Student: The target is a heavy metal-binding domain-containing protein from Anaerofustis: MKNDIMLTTTETIPGKELEILGMVRGEGIQTNSFSKARADATKNMVKVAQNKQADAIISIRYASSPRIKEKAEILAYGTAVKFK

The starting antibody Fv, with each chain numbered sequentially, is: VH: QVQLQQSGAEVMKPGASVKISCKGTGYIFTDAEIEWVKQRPGHGLERIGEIQPENGKTNYNEKFRGKATFTADKSSKTAYMQLSSLTSEDSAVYYCARPGPLPPGMAYWGQGTSVTVSS VL: DVLMTQTPLSLPVSLGDQASISCRSSQSLLDSNDDTWLEWYLQKPGQSPKLLIYKVSDRFSGVPDRFSGSGSGTDFTLKISRVEAEDLGVYYCFQNSLSPSTFGGGTKLEIK

Folding the sequences together gives this model.
Amino acid sequence: MKNDIMLTTTETIPGKELEILGMVRGEGIQTNSFSKARADATKNMVKVAQNKQADAIISIRYASSPRIKEKAEILAYGTAVKFK
Amino acid sequence: QVQLQQSGAEVMKPGASVKISCKGTGYIFTDAEIEWVKQRPGHGLERIGEIQPENGKTNYNEKFRGKATFTADKSSKTAYMQLSSLTSEDSAVYYCARPGPLPPGMAYWGQGTSVTVSS
Amino acid sequence: DVLMTQTPLSLPVSLGDQASISCRSSQSLLDSNDDTWLEWYLQKPGQSPKLLIYKVSDRFSGVPDRFSGSGSGTDFTLKISRVEAEDLGVYYCFQNSLSPSTFGGGTKLEIK
């Protein structure tokens, strides 16, 4: 069994009616690559959406946190949804 | 199409500083980091570090801390690397690169900038 | 720093041969999210490096399927099933799993 979660930055998905399940977030901590931290944040956000049994995450955005002790946090966030 | 255009070759004296530019076109400049890589003749590649143009945050390999300084100018879509207190060890070709979409990897590279430090 | 050791340093081939390049890391590259950030790059003479493979085995866009990557932990291999003239140059492995990210020393693929 595979829970493939569709990811999009858009608020809608053509041909789908959406039930809102709630906000989801994931964090990645950069140690040697900002792009790696972004990938980790995305993966962790998907895990939260999978626990909500989501079909997709819409309205995905990324933010960088202030750097502390030579570490930086990349945040991914979006809205978990289920197809009706 | 993504392109990274670097400034031209530099011939410098020991003790000077040099600033290399890398202009990004064909994408939203603030959407990707700019990474810097050093290649000395007959040697391999060394990653120096990276900068996020959106906010100016940087990540340096400790070996190059104090030697290299990264900046970026969003309005000109240009990243810069300054090398300070030049020695013959700094003679190299320097590349800028950026990651691909998702997932990461240095997918797009500038053409390289040769820096020669001669005494 | 994670040491990336490539063998051989020079690999003479005839066109059409199979080629195999080894990359060994001084530490496991498996991260806490079960990802391995191991990449392969080719630098042709007079050119900038080009990304071939990321995450051990995934081919970058436009890379021919004669290139394949494999391995896990500390041992990684790049294979070229049928070497063509455009494949000649220096191959570098690169790890982005541990800080600082590091390149291997390179393997020169050249004509016998």

Tutor: Every structure and binding outcome here is a computer prediction, not a measurement.

Student: Light Ser101, in CDR-L3, has no steady target contact. Is S101N a good or bad idea for binding?

Tutor: Neither; predicted binding holds steady. Asn only grazes target Asn32, and the starting design remains the running best.

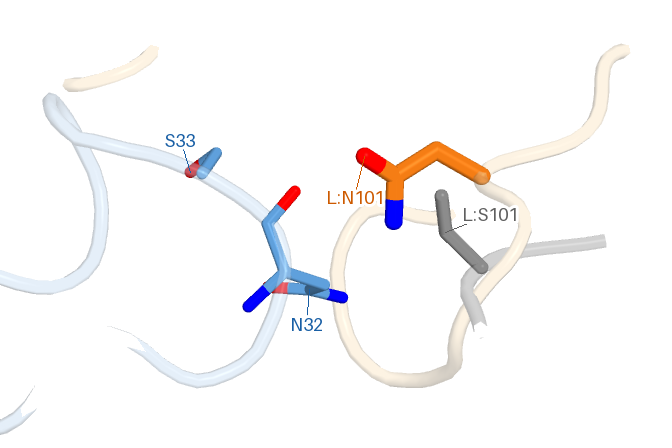
Light S101N beside target Asn32 and Ser33, with the old side chain gray, the new one orange and target residues blue. Here and below, any dashes link polar atoms that lie close in one sampled model; some don't hold up in repeat predictions, and the text doesn't count them.

Student: Heavy Ala32, in CDR-H1, also lacks a steady contact. Which direction does binding move with A32M?

Tutor: Upward, in the prediction. Met rests against Arg38 on the target's helix, probably because its long, flexible side chain reaches where a methyl cannot. This becomes the running best.

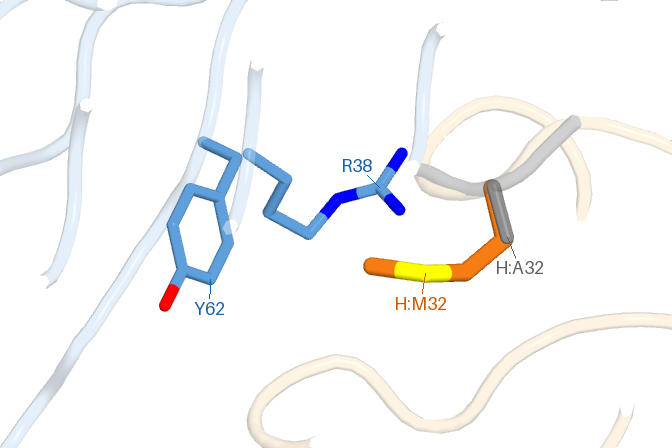
Heavy A32M near target Arg38 and Tyr62, with the old binder laid onto the new pose.

Student: Judge heavy E50I and N55V with light W37R and S97Y. Heavy Glu50 packs against target Phe34 and hydrogen-bonds to its backbone, while heavy Asn55 bonds to Ser64 and touches Pro66. Light Trp37 covers target Lys36 and Ala39, and light Ser97 brushes Lys36. Does binding drop?

Tutor: Yes, predicted binding drops sharply, and no reliable pose emerges. Arg beside target Lys36 might be repelled, but the four changes cannot be separated. None is kept.

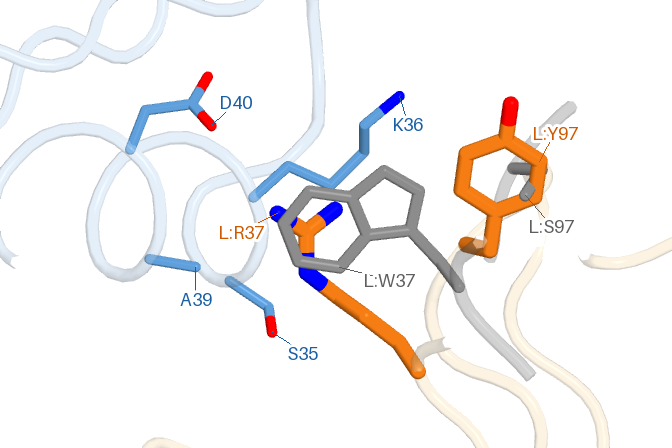
Light W37R and S97Y with target Ser35, Lys36, Ala39 and Asp40.

Student: Heavy Leu102, in CDR-H3, lies against target Leu7 and Ile60. Is L102F a good idea?

Tutor: It makes little predicted difference. Phe keeps both contacts and adds target Thr8, so this loop patch seems to have room for a ring. Leu stays.

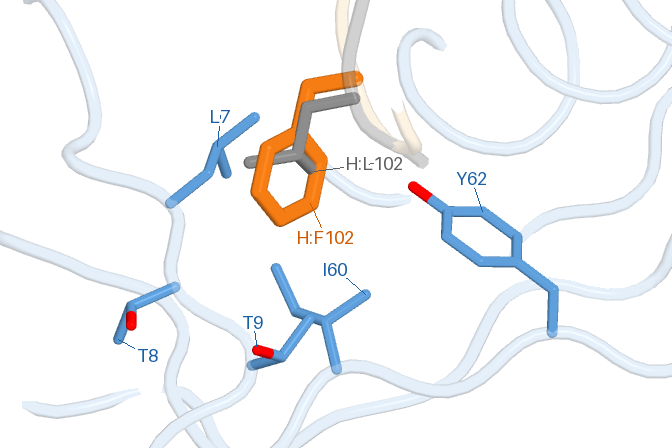
Heavy L102F among target Leu7, Thr8, Thr9, Ile60 and Tyr62.

Student: Heavy Thr58 has no steady contact, and light Ser99 just grazes target Asn32. Where does binding go with heavy T58E and light S99G?

Tutor: Nowhere; the prediction stays flat. Neither new residue engages the target, suggesting both sites are peripheral. The running best stands.

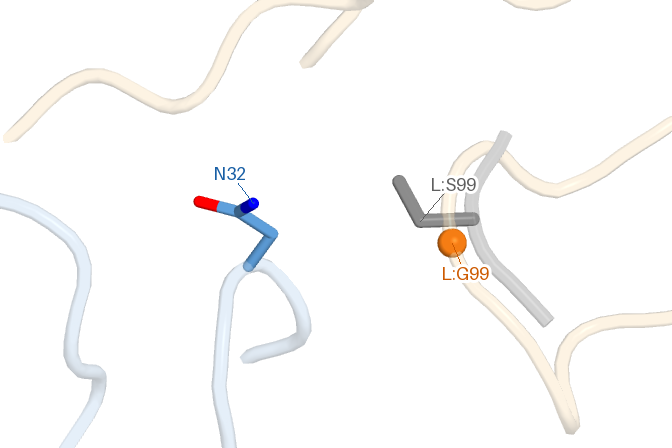
Light S99G beside target Asn32.

Student: Heavy Pro99, in CDR-H3, lightly touches target Ser35 and Arg38. Does P99I lower binding?

Tutor: Yes, predicted binding falls, and the pose becomes uncertain. Such faint contacts hardly explain that; proline's rigid ring may hold the loop in shape. Pro stays.

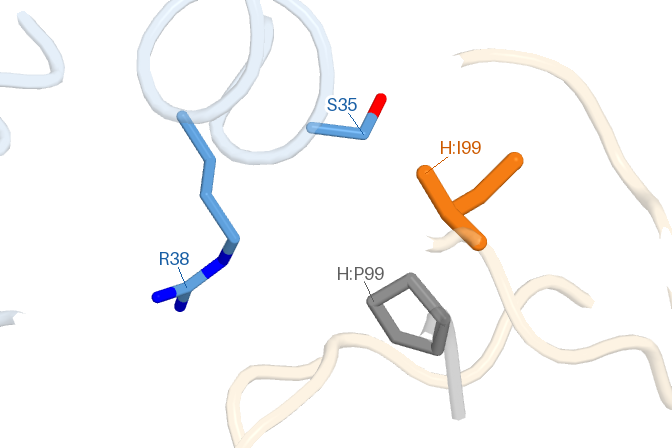
Heavy P99I near target Ser35 and Arg38.

Student: Heavy L102Y with light W37A replaces the Leu on target Leu7 and Ile60 and the Trp on Lys36 and Ala39. Good idea or bad?

Tutor: Neither, as predicted binding barely moves. Tyr packs and hydrogen-bonds with target Tyr62, while Ala touches only Lys36. Light Asp31 gains a salt bridge to that lysine as light Asn96 lets go, so gains may offset losses. Neither change is kept.

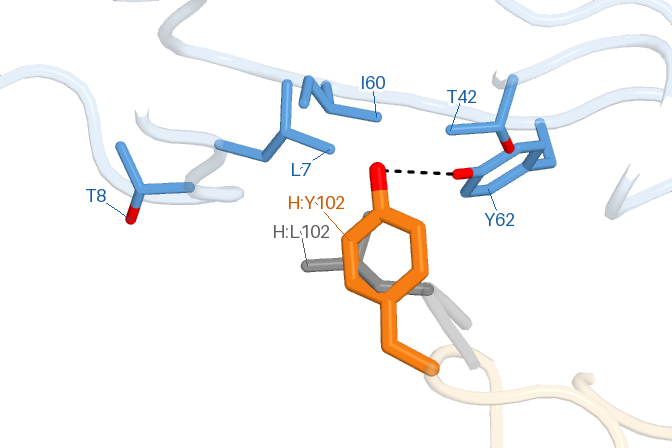
Heavy L102Y with target Leu7, Thr8, Thr42, Ile60 and Tyr62.

Student: Next come heavy E50V, K57F and P101I with light S99Q. Heavy Glu50 and Lys57 both touch target Phe34, and the Lys also holds Ile68. Heavy Pro101 skims target Thr9, Arg38 and Tyr62, and light Ser99 skims Asn32. Which way does binding move?

Tutor: It stays level in the prediction. Val and Phe both meet target Phe34, with Phe extending along Lys69 to Lys71. Ile packs against Thr9 and Tyr62, and Gln bonds to Asn32. Lost backbone hydrogen bonds may cancel the added packing. The running best is unchanged.

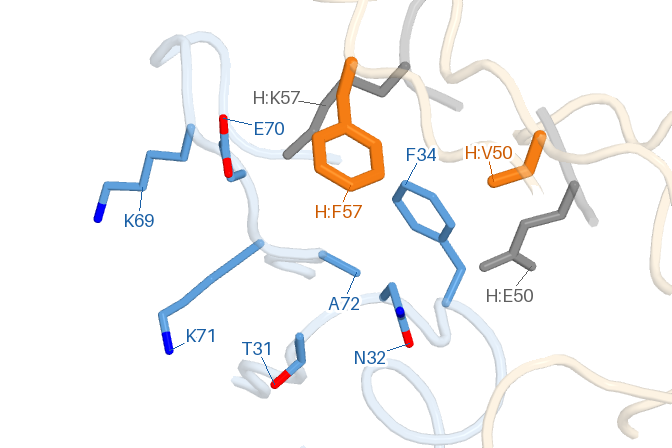
Heavy K57F and E50V around target Phe34, Lys69, Glu70 and Lys71.

Student: Heavy Asn55, in CDR-H2, bonds to target Ser64 and touches Pro66. Does N55K weaken binding?

Tutor: No, modelled binding holds steady. Lys makes no lasting contact, so the Asn contacts appear dispensable. The change is not carried forward.

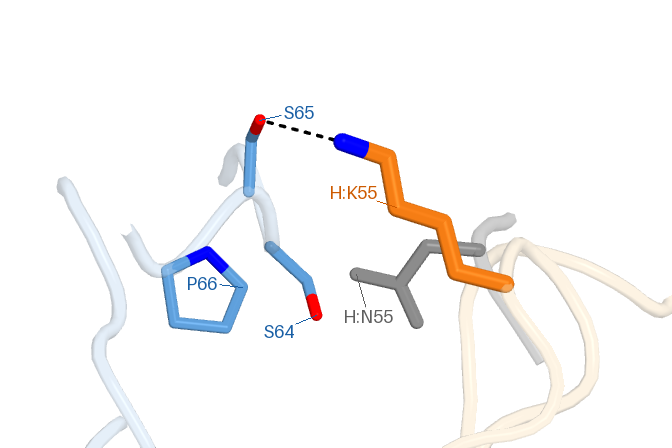
Heavy N55K near target Ser64, Ser65 and Pro66.

Student: Heavy Asp31 barely reaches target Arg38, and heavy Gln52 leans on Phe34. Are D31E and Q52N a good idea?

Tutor: A good idea; predicted affinity rises. The longer Glu packs against target Tyr62 and bonds to its backbone. The shorter Asn keeps Phe34 and bonds to Ser64, which heavy Glu54 now grips too. Together they seem to fit the polar groups of the target's strand better, and this becomes the running best.

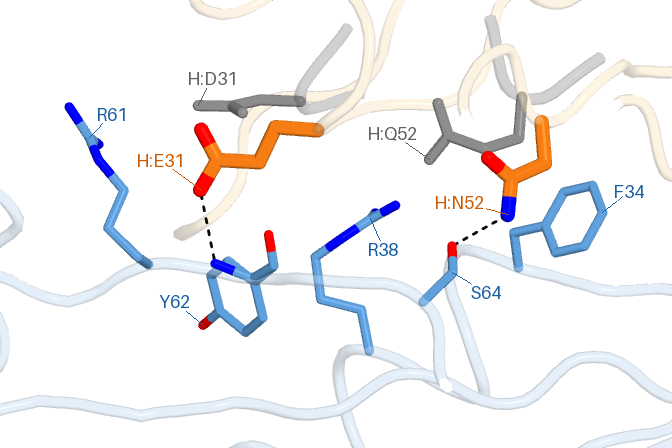
Heavy D31E and Q52N with target Phe34, Arg38, Arg61, Tyr62 and Ser64.

Student: Heavy Glu31 now bonds to the backbone of target Tyr62, and heavy Glu54 to both backbone and side chain of Ser64. Where do E31W and E54S take binding?

Tutor: Downward, by the prediction. Trp lies against target Thr9 and Arg61, and Ser still bonds to Ser64, but both bonds to the strand's backbone vanish. Packing probably cannot replace them. Both glutamates stay.

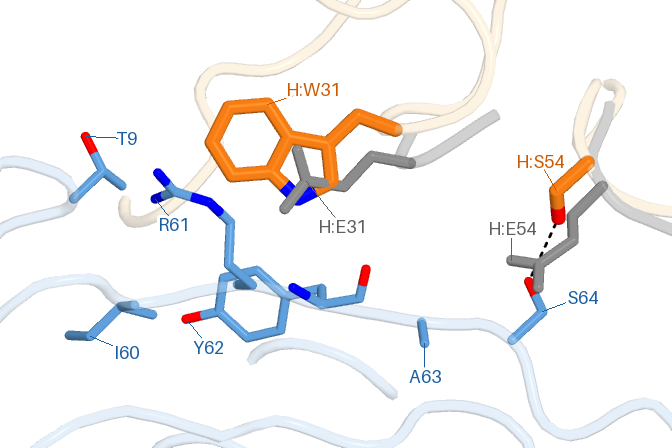
Heavy E31W and E54S with target Thr9, Arg61, Tyr62 and Ser64.

Student: Heavy Lys57, in CDR-H2, rests on target Phe34. Does binding drop with K57Q?

Tutor: No, it is predicted to hold. Gln keeps Phe34 and adds a hydrogen bond to the backbone of target Lys71, apparently too little to matter alone. The running best stands.

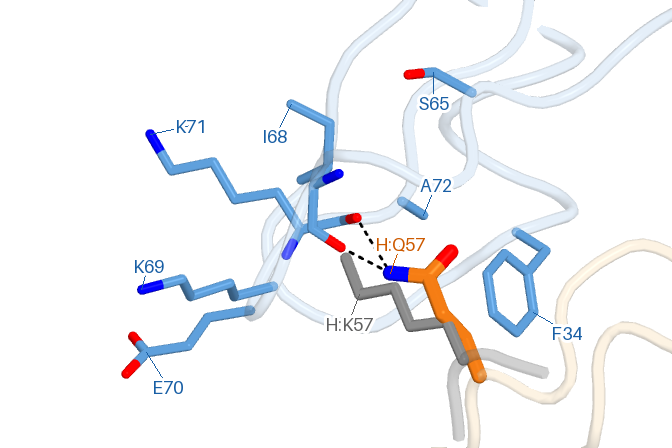
Heavy K57Q near target Phe34, Lys69 and Lys71.

Student: Now heavy E33N, K57Q, P101T and L102F. Heavy Glu33 touches target Phe34, bonds to the Ser35 backbone and forms a salt bridge with Arg38. Heavy Lys57 meets Phe34, heavy Pro101 meets Tyr62, and heavy Leu102 meets Leu7 and Thr8. Good idea or bad?

Tutor: Good; computed affinity rises, making this the running best. Asn keeps target Phe34 and hydrogen-bonds to Ser35 and Arg38. Gln bonds to the backbone of Lys69 and Lys71, Thr makes only glancing contacts, and Phe spreads across Leu7, Thr8, Thr9, Ile60 and Tyr62. K57Q and L102F were each neutral earlier, so the gain may come from the other two or from the combination.

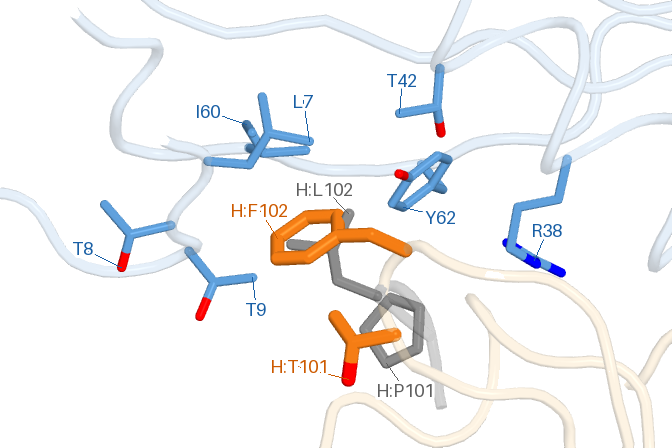
Heavy L102F and P101T among target Leu7, Thr8, Thr9, Arg38, Ile60 and Tyr62.

Student: Heavy Asn33 holds target Phe34, Ser35 and Arg38, while light Trp37 covers Lys36 and Ala39. Which direction with heavy N33Q and light W37H?

Tutor: Down, in the prediction. Gln retains only target Phe34 and His only Lys36, while heavy Glu31 loses its bond to Tyr62. Since an earlier variant tolerated Ala at light 37, the lost hydrogen bonds are the likelier cause. Neither change is kept.

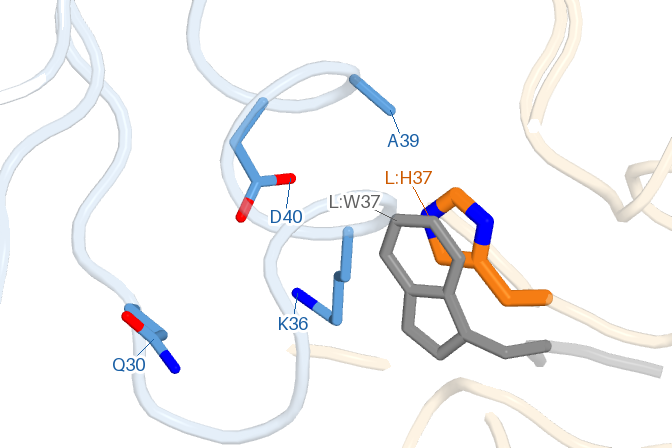
Light W37H with target Gln30, Lys36, Ala39 and Asp40.

Student: Judge heavy E31W, M32L and N33M with light S97E. Heavy Glu31 holds target Arg38, Tyr62 and, through a salt bridge, Arg61. Heavy Met32 lies on Arg38, heavy Asn33 bonds to Ser35 and Arg38, and light Ser97 brushes Lys36. Does binding drop?

Tutor: Yes, steeply, according to the prediction. Leu still meets target Arg38, and the light Glu makes a backbone bond with Lys36. But Trp gives up the salt bridge and the Tyr62 bond, and Met at heavy 33 merely packs against Phe34 and Ile74. Stripping CDR-H1 of polar side chains is the probable cost. The running best stands.

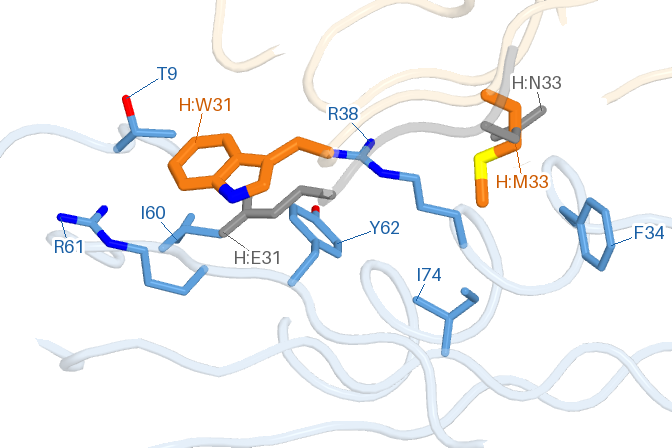
Heavy E31W and N33M with target Thr9, Phe34, Arg38, Arg61, Tyr62 and Ile74.

Student: What about heavy N33D and E50T with light W37M and S99N? Heavy Asn33 bonds to target Ser35 and Arg38, and heavy Glu50 to the Phe34 backbone. Light Trp37 covers Lys36 and Ala39, and light Ser99 grazes Asn32.

Tutor: A bad idea; predicted binding falls a long way. Asp keeps only target Phe34, which Thr scarcely reaches. Met touches Lys36, and the new Asn touches Asn32. Heavy Glu31 also loses Tyr62, so a loosened heavy-chain grip may outweigh fresh light-chain bonds to the helix. None of these is kept.

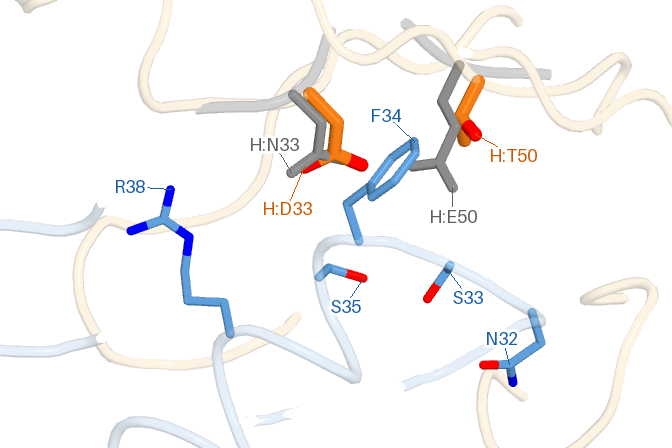
Heavy N33D and E50T with target Asn32, Ser33, Phe34, Ser35 and Arg38.

Student: Heavy Gly100 has no steady contact, and light Asn96, in CDR-L3, bonds to target Ser33 and Lys36. Which way with heavy G100P and light N96D?

Tutor: Predicted binding goes down. Asp keeps the same contacts and Pro adds none, so contacts don't explain it. Proline may strain CDR-H3, but neither change is isolated. Both are dropped.

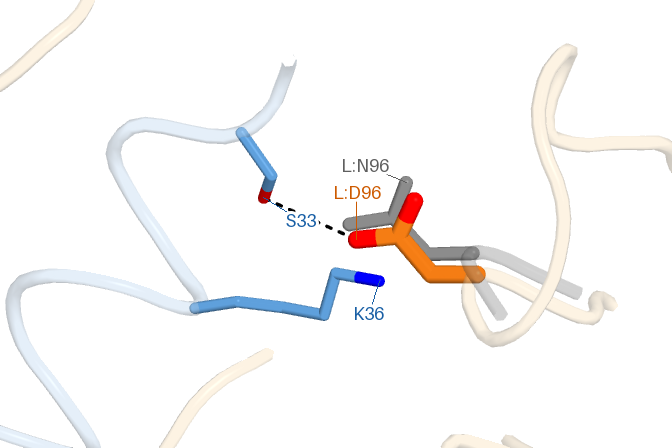
Light N96D beside target Ser33 and Lys36.

Student: Heavy Glu31 engages target Arg38, Arg61 and Tyr62, and light Asn33, in CDR-L1, currently has no steady contact. Do heavy E31D and light N33D lower binding?

Tutor: Yes, modelled binding drops. The heavy Asp preserves Glu's contacts, while the light Asp sits close to target Asp40. Repulsion there is plausible, though the shorter heavy side chain could contribute. Neither is kept.

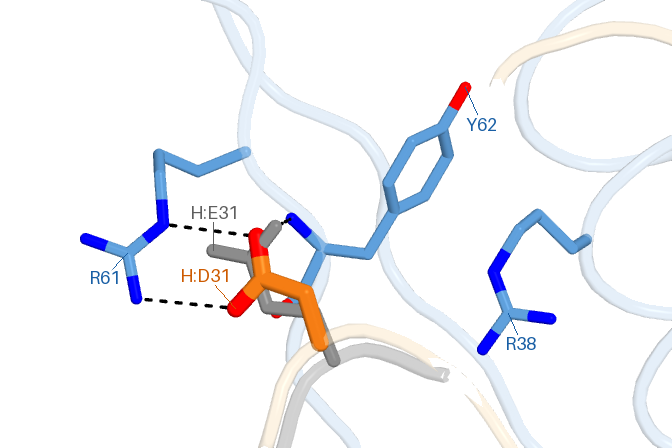
Heavy E31D with target Arg38, Arg61 and Tyr62.

Student: Which design is best overall?

Tutor: The one carrying heavy D31E, A32M, E33N, Q52N, K57Q, P101T and L102F. It is predicted to bind far better than the start, with a confidently modelled interface: VH: QVQLQQSGAEVMKPGASVKISCKGTGYIFTEMNIEWVKQRPGHGLERIGEINPENGQTNYNEKFRGKATFTADKSSKTAYMQLSSLTSEDSAVYYCARPGTFPPGMAYWGQGTSVTVSS VL: DVLMTQTPLSLPVSLGDQASISCRSSQSLLDSNDDTWLEWYLQKPGQSPKLLIYKVSDRFSGVPDRFSGSGSGTDFTLKISRVEAEDLGVYYCFQNSLSPSTFGGGTKLEIK

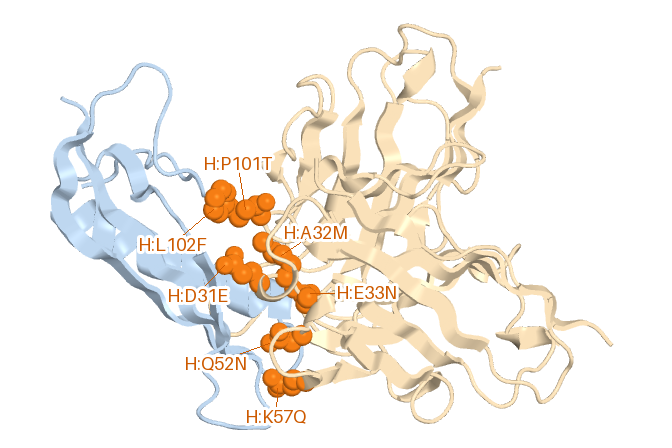
The final complex, with the target pale blue, the binder pale orange and side chains that differ from the start as orange spheres.

Student: So what does this target want from a binder?

Tutor: The predictions favor a mostly heavy-chain grip on the target's helix and nearby strand. In CDR-H1, that means Glu31 for target Arg61 and Tyr62, a long nonpolar Met32 against Arg38, and a compact amide, Asn33, for Ser35 and Arg38. In CDR-H2, Glu50, Asn52 and Gln57 surround target Phe34, while Asn52 and Glu54 hydrogen-bond to Ser64. Heavy 102 accepts Leu or an aromatic ring, with Phe covering the patch around target Leu7, Ile60 and Tyr62. Light Trp37 and Asn96 meet target Lys36, though the Trp looks replaceable.

The predictions argue against replacing heavy Pro99 with Ile. Less certainly, because these changes came in groups, they disfavor bulky nonpolar residues at heavy 31 and 33, proline at heavy 100, and more negative charge near target Asp40. Extra contacts at the rim, such as those to target Asn32, bring no predicted gain.